Biochemist: The target is a DUF7609 domain-containing protein, with this sequence: MTDQLSIAMQMPDDGVQKGSRKQPSSLTSQIAALEIGECCSKIVAVDKDYLSSLSSIKKGLSDGAYSSVKGAKNRNGMAEAEFSIETSHTITANGHIYAMAIIKRLK

The starting binder is a nanobody, numbered sequentially along its chain: QVQLQESGGGLVQAGGSLRLSCAASGSTSGLNFMGWYRQAPGKQRELVAVIIDGRILYADSVKGRFTISRDNAKNTVYLQMDSLRPEDTAVYYCNAADLDGSGESYWGQGTQVTVSS

Structural biologist: Every structure and outcome here comes from computed predictions of the interface, not from measurement.

Biochemist: What does R55S do in the binder's CDR2?

Structural biologist: It ranks worse than the starting design. The arginine lies against target I91 and hydrogen-bonds to the backbone of I91, T92 and A93. Serine, probably too short to reach, makes no lasting contact, and binder L57 also loses its contact with I91. R55 stays.

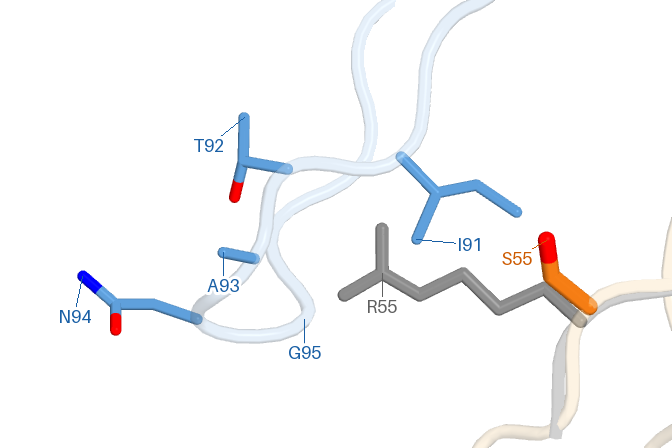
R55S beside target I91, T92 and A93, with the old side chain in gray, the new one in orange and target residues in blue. In every panel, a dashed line is a polar contact in that particular model; the text goes by what most predictions agree on, which may be fewer bonds.

Biochemist: What about N95Q and G103L together, in CDR3?

Structural biologist: This mutant comes out ahead in the prediction and becomes the working design. Binder N95 hydrogen-bonds to target S52, while Q95 bonds to that serine's backbone and rests against it. At binder position 103, glycine's backbone hydrogen bonds to target S55 and S56 give way to leucine packing against K58 and K59, whose long hydrocarbon stems can suit a nonpolar partner.

Elsewhere, binder Y37 shifts its packing from target D49 to S52, binder I52 meets target L51, and the backbone of binder Y58 bonds to target K48. Since the substitutions come together, neither can take the credit alone.

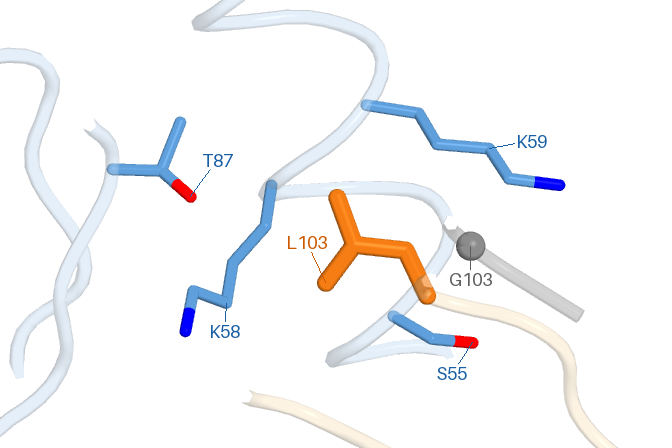
G103L near target S55, K58 and K59, with the old binder laid onto the new pose.

Biochemist: And if A97Q is added in the same loop?

Structural biologist: It is predicted to be advantageous and is carried forward. In the working design, the alanine has no stable contact. Glutamine hydrogen-bonds to the backbone of target L51, S52, L54 and S55, bonds to the S55 side chain and packs against that residue. Its amide can both donate and accept hydrogen bonds, which probably suits the backbone exposed where a target loop enters a helix.

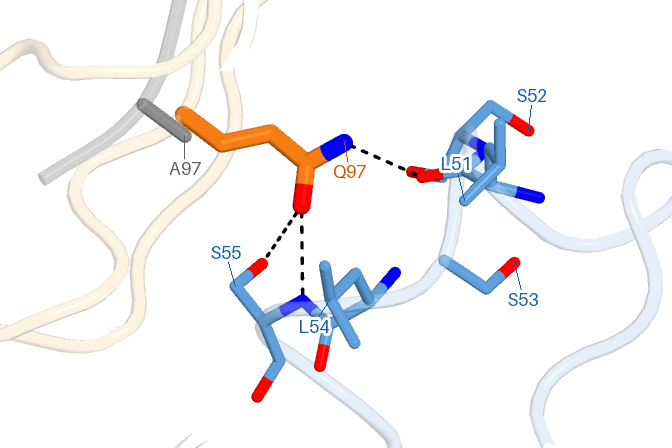
A97Q with the target stretch from L51 to S55.

Biochemist: How does the CDR3 pair Q95E and L99P fare?

Structural biologist: It ranks far worse, so neither substitution is kept. Binder E95 still touches target S52 but loses the backbone hydrogen bond, perhaps because glutamate lacks glutamine's donor group. Binder P99 retains leucine's contacts with target L54, H89 and K58, but leaves S55. Binder I52 also parts from target L51, and binder Q97 loses its bond to target L54 and its packing against S55. Either substitution, or both, could be responsible.

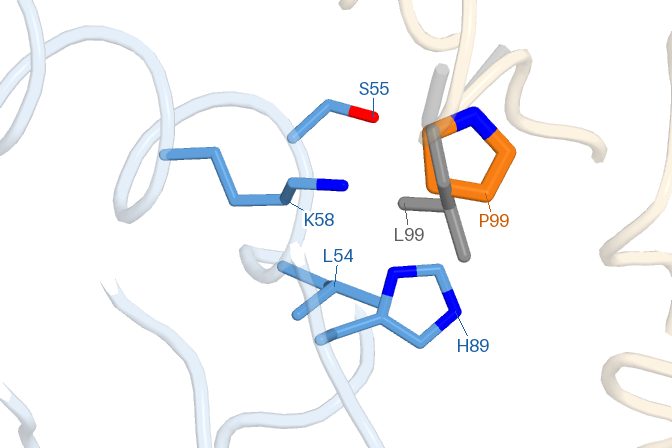
L99P among target L54, S55, K58 and H89.

Biochemist: What happens with L99W alone?

Structural biologist: That is computed to be highly unfavorable. Leucine fits against target L54, S55 and H89, with its backbone bonded to K58. With tryptophan, the binder cannot be placed reliably. The rings may be too bulky for this spot between the target's helix and strand.

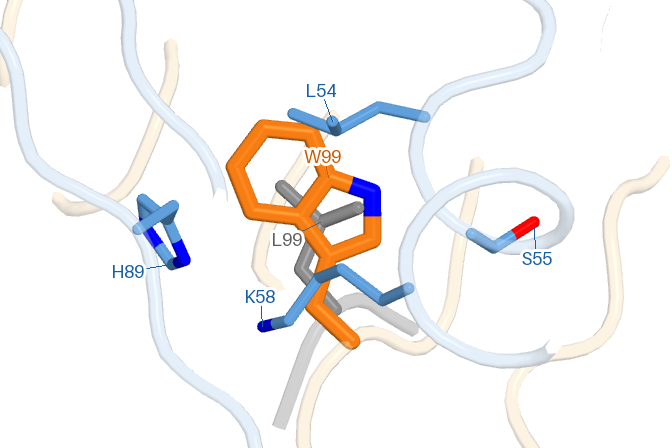
L99W with target L54, S55, K58 and H89.

Biochemist: Back in CDR2, what is the effect of R55Y?

Structural biologist: It is predicted to be tolerated, ranking about level with the working design, which keeps R55. Tyrosine preserves the packing against target I91 but drops arginine's hydrogen bond to the T92 backbone. Binder L47 and Y58 also lose their contacts with target K48. A broad ring against I91 may be enough to make up for these losses.

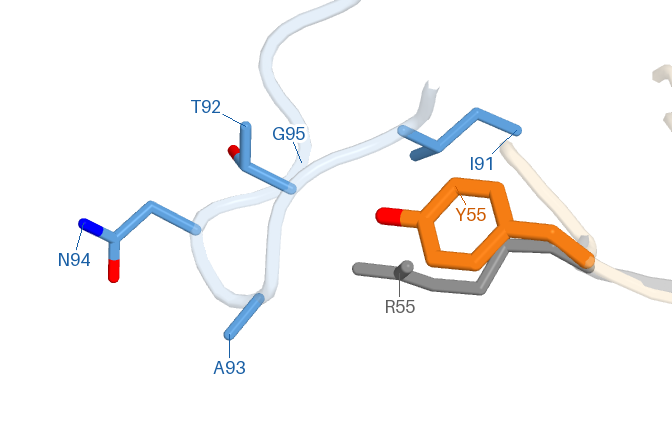
R55Y alongside target I91, T92 and A93.

Biochemist: And F33M, in CDR1?

Structural biologist: This mutant comes out far behind in the prediction. Phenylalanine rests against target L51, whereas methionine only grazes L51 and S52. Binder L57 gains contact with target I97, but binder Q97 stops packing against target S55, and binder K63 approaches the like-charged target K48. A flexible chain probably supports this patch less well than a flat ring.

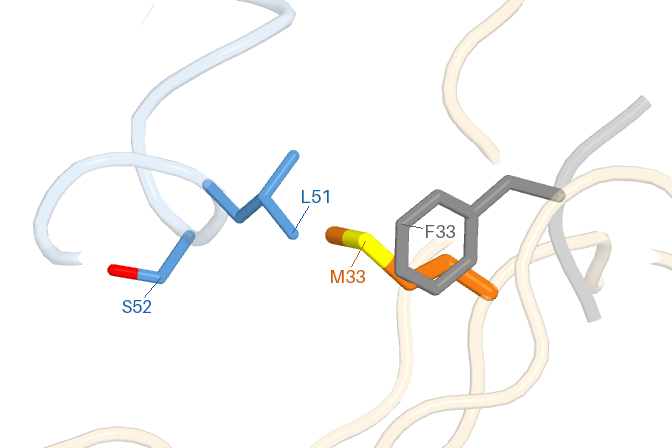
F33M next to target L51 and S52.

Biochemist: Where does D53N, in CDR2, rank?

Structural biologist: Far worse than the working design. The aspartate hydrogen-bonds to target H89, and the asparagine mutant has no dependable pose to inspect. The side chains are similar in size, so the histidine may favor a negatively charged acceptor over a neutral amide.

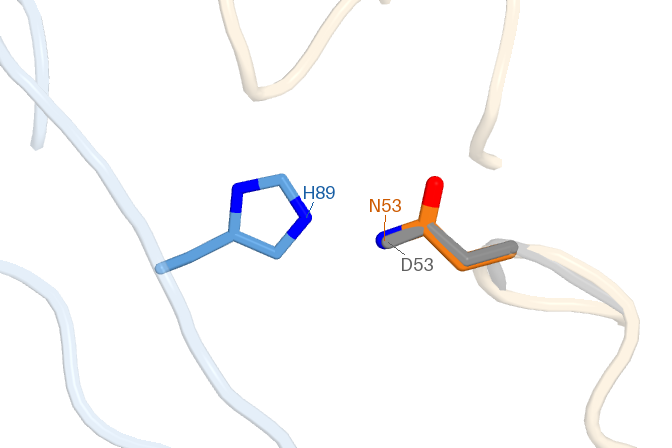
D53N near target H89, with the mutant laid onto the earlier design's pose.

Biochemist: What does N32K do in CDR1?

Structural biologist: It is predicted to be very damaging. The asparagine only brushes target H89, yet with lysine the binder's placement becomes uncertain. So faint a contact does not explain the result, though a longer, positive side chain might disturb the surroundings of H89.

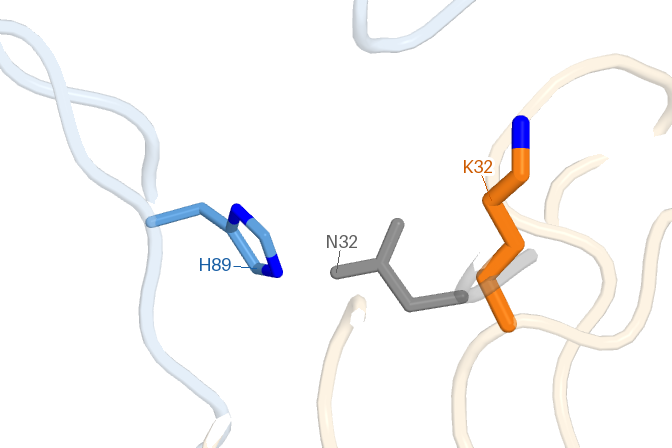
N32K beside target H89.

Biochemist: How about L99I in CDR3?

Structural biologist: The prediction puts it far behind. Isoleucine keeps the packing against target L54 and H89 and the backbone bond to K58, but loses S55, while binder L57 picks up target I97. Isoleucine is the same size as leucine but branches closer to the backbone, so shape appears to matter here.

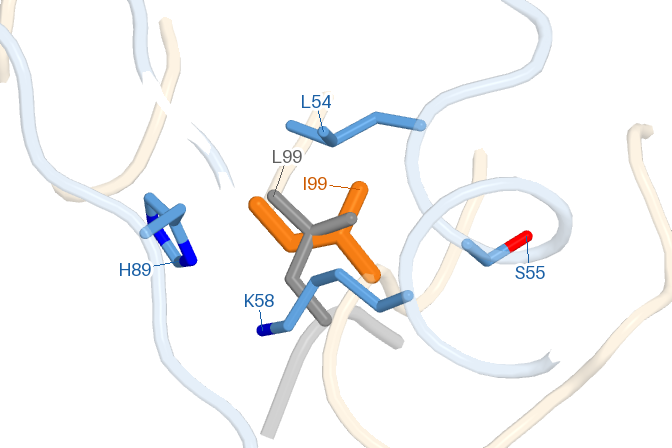
L99I amid target L54, S55, K58 and H89.

Biochemist: And L103S, further along that loop?

Structural biologist: It is computed to be unfavorable. Leucine lies along target K58 and K59. Serine touches K59 and bonds through its backbone to target S55, but gives up K58. Binder L57 also gains contact with target I97. Covering the lysines seems to be worth more than that hydrogen bond, and L103 stays.

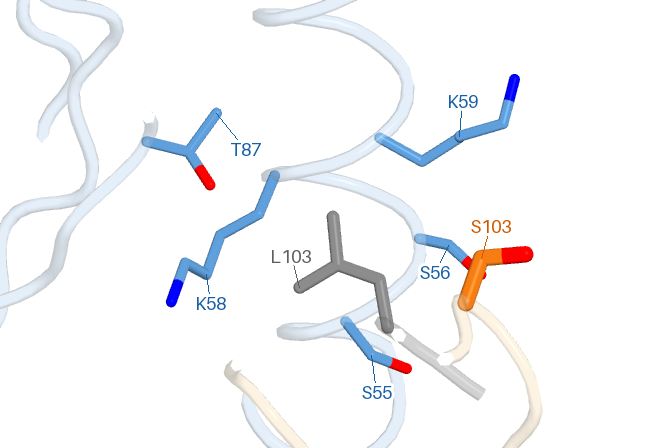
L103S with target S55, K58 and K59.

Biochemist: What comes of R55L in CDR2?

Structural biologist: That mutant ranks worse. Leucine still meets target I91, but arginine's bond to the T92 backbone disappears, as does the bond from binder Y58 to target K48. Tyrosine loses these too and is tolerated, so the contacts alone do not explain the difference. Its longer, flatter side chain may compensate in a way that leucine and serine cannot.

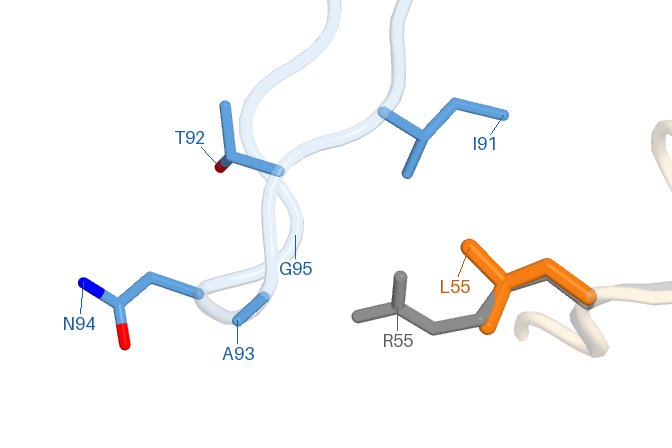
R55L near target I91, T92 and A93.

Biochemist: And the nearby substitution L57I?

Structural biologist: It is computed to be favorable and joins the working design. Leucine only skims target L51 and I97, whereas isoleucine settles against them and against target K48. Binder Q97 loses its bond to the backbone of target L54, but the closer packing apparently outweighs that. Branching near the backbone seems to suit this largely nonpolar patch, in contrast to binder position 99.

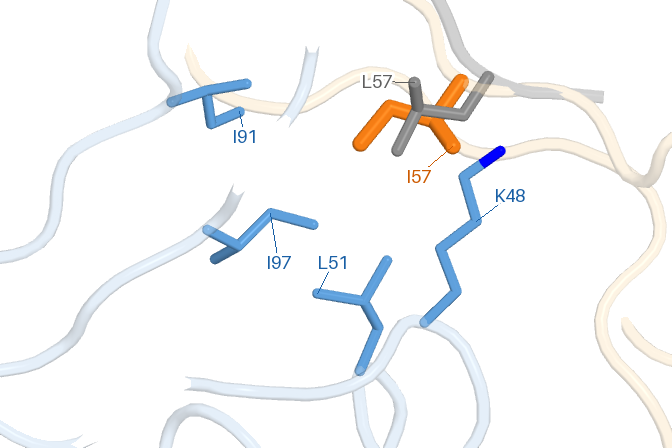
L57I among target K48, L51, I91 and I97.

Biochemist: What is the prediction for L99G in CDR3?

Structural biologist: It comes out far behind. Glycine keeps the backbone bond to target K58 but has no side chain to set against L54, S55 and H89. A new backbone bond from binder L103 to target S55 does not rescue it. The lost packing is the likely cause, perhaps along with a floppier loop.

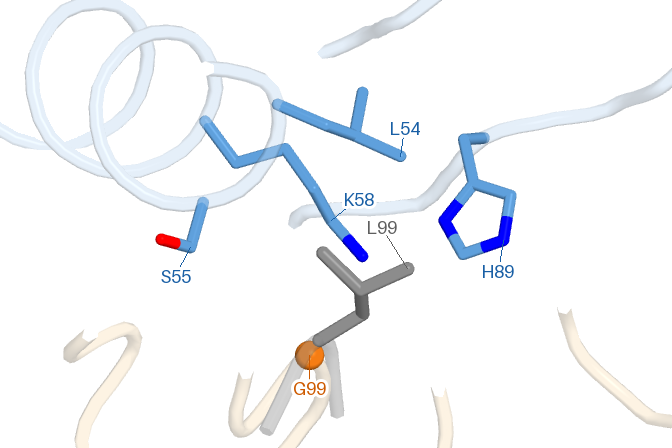
L99G with target L54, S55, K58 and H89.

Biochemist: How does I52Q do, in CDR2?

Structural biologist: The substitution is predicted to be severely damaging. Isoleucine spans target L51 and I91, linking a loop to a strand, and the glutamine mutant yields no trustworthy arrangement of the complex. A polar amide is probably a poor match between those hydrophobic side chains.

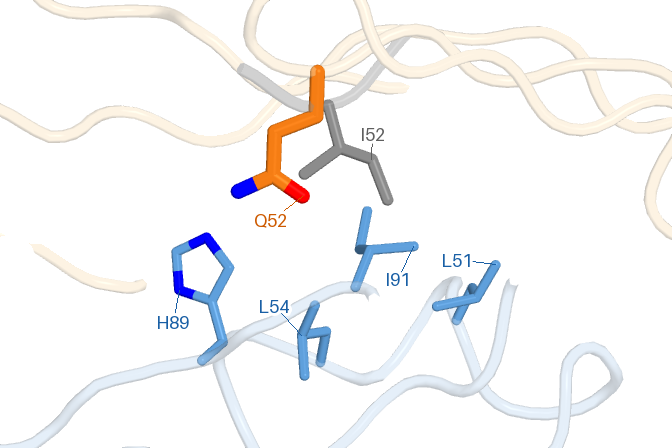
I52Q near target L51 and I91, with the mutant laid onto the earlier design's pose.

Biochemist: What about L103I in CDR3?

Structural biologist: It ranks worse than the working design. The side chain's packing moves from target K58 and K59 to S55 and K59, and binder Q97 no longer rests against target S55. Serine also loses K58 at this position, which suggests that reaching this lysine is part of leucine's value.

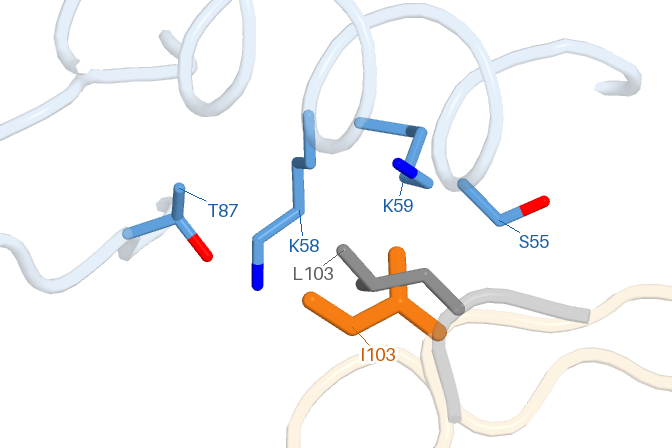
L103I beside target S55, K58 and K59.

Biochemist: And D53T in CDR2?

Structural biologist: This one comes out behind in the prediction. Aspartate's hydrogen bond to target H89 is replaced by a glancing contact. Together with the asparagine result, this suggests that the histidine is better served by a carboxylate than by a neutral polar group.

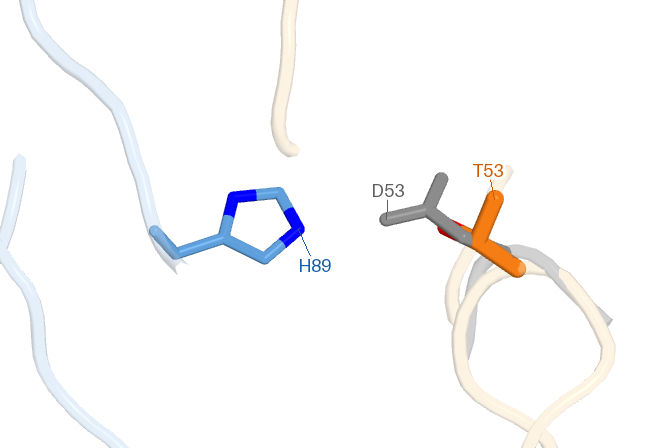
D53T next to target H89.

Biochemist: What does F33W do in CDR1?

Structural biologist: It is computed to be strongly unfavorable. Phenylalanine sits against target L51, while tryptophan leaves the binder without a convincing pose. Since methionine also ranks far worse, the site seems to need a ring of about phenylalanine's size.

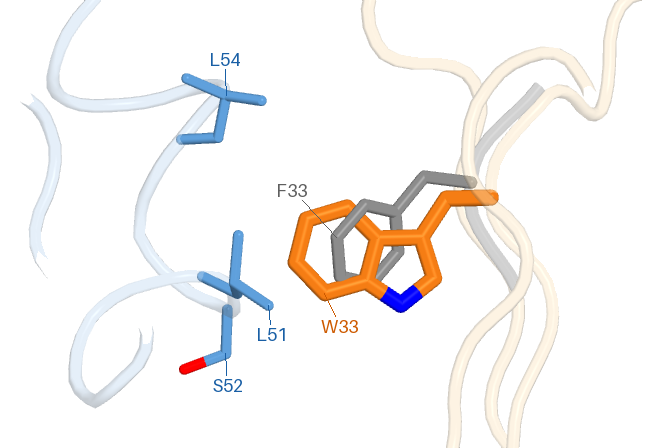
F33W with target L51, S52 and L54.

Biochemist: Which design is best overall?

Structural biologist: The one carrying L57I, N95Q, A97Q and G103L. It ranks far better than the start, and its interface is predicted with confidence, though whether it really binds is unknown.

Its sequence is: QVQLQESGGGLVQAGGSLRLSCAASGSTSGLNFMGWYRQAPGKQRELVAVIIDGRIIYADSVKGRFTISRDNAKNTVYLQMDSLRPEDTAVYYCQAQDLDGSLESYWGQGTQVTVSS

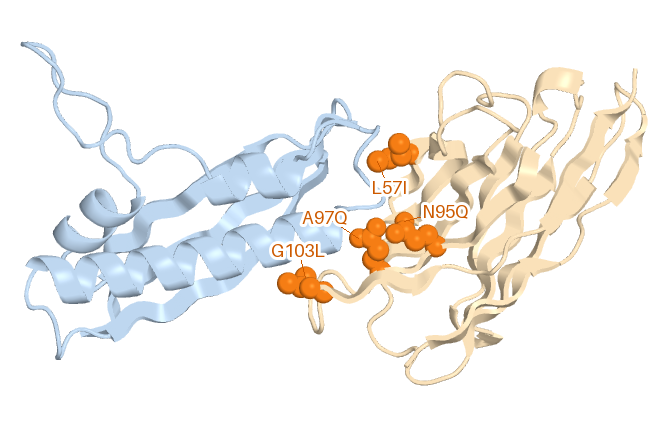
The whole final complex, with the target in pale blue, the binder in pale orange and the side chains that differ from the start as orange spheres.

Biochemist: So what does this target want from a binder?

Structural biologist: The predictions favor closely fitted nonpolar side chains over the target's L51, I91 and I97. Binder F33 supplies a ring against L51, binder I52 bridges L51 and I91, and binder I57 reaches K48, L51 and I97. In CDR3, they favor leucine at 99, against target L54, S55 and H89, and leucine at 103, along target K58 and K59.

For polar contacts, they favor binder Q97 bonding to the target backbone around L51 to S55, and binder D53 paired with target H89. Binder position 55 takes arginine or tyrosine against target I91. Binder Q95, Y37 and W107 gather around target S52, and binder D100 forms a salt bridge with target K58, though no mutant isolates their contributions.

The predictions argue against tryptophan at binder positions 33 and 99, methionine at 33, lysine at 32, glutamine at 52, asparagine or threonine at 53, and serine or leucine at 55. They also disfavor shrinking or reshaping the leucines at 99 and 103. Hydrophobicity alone seems insufficient for this target, since changing leucine to isoleucine ranks better at 57, worse at 103 and far worse at 99.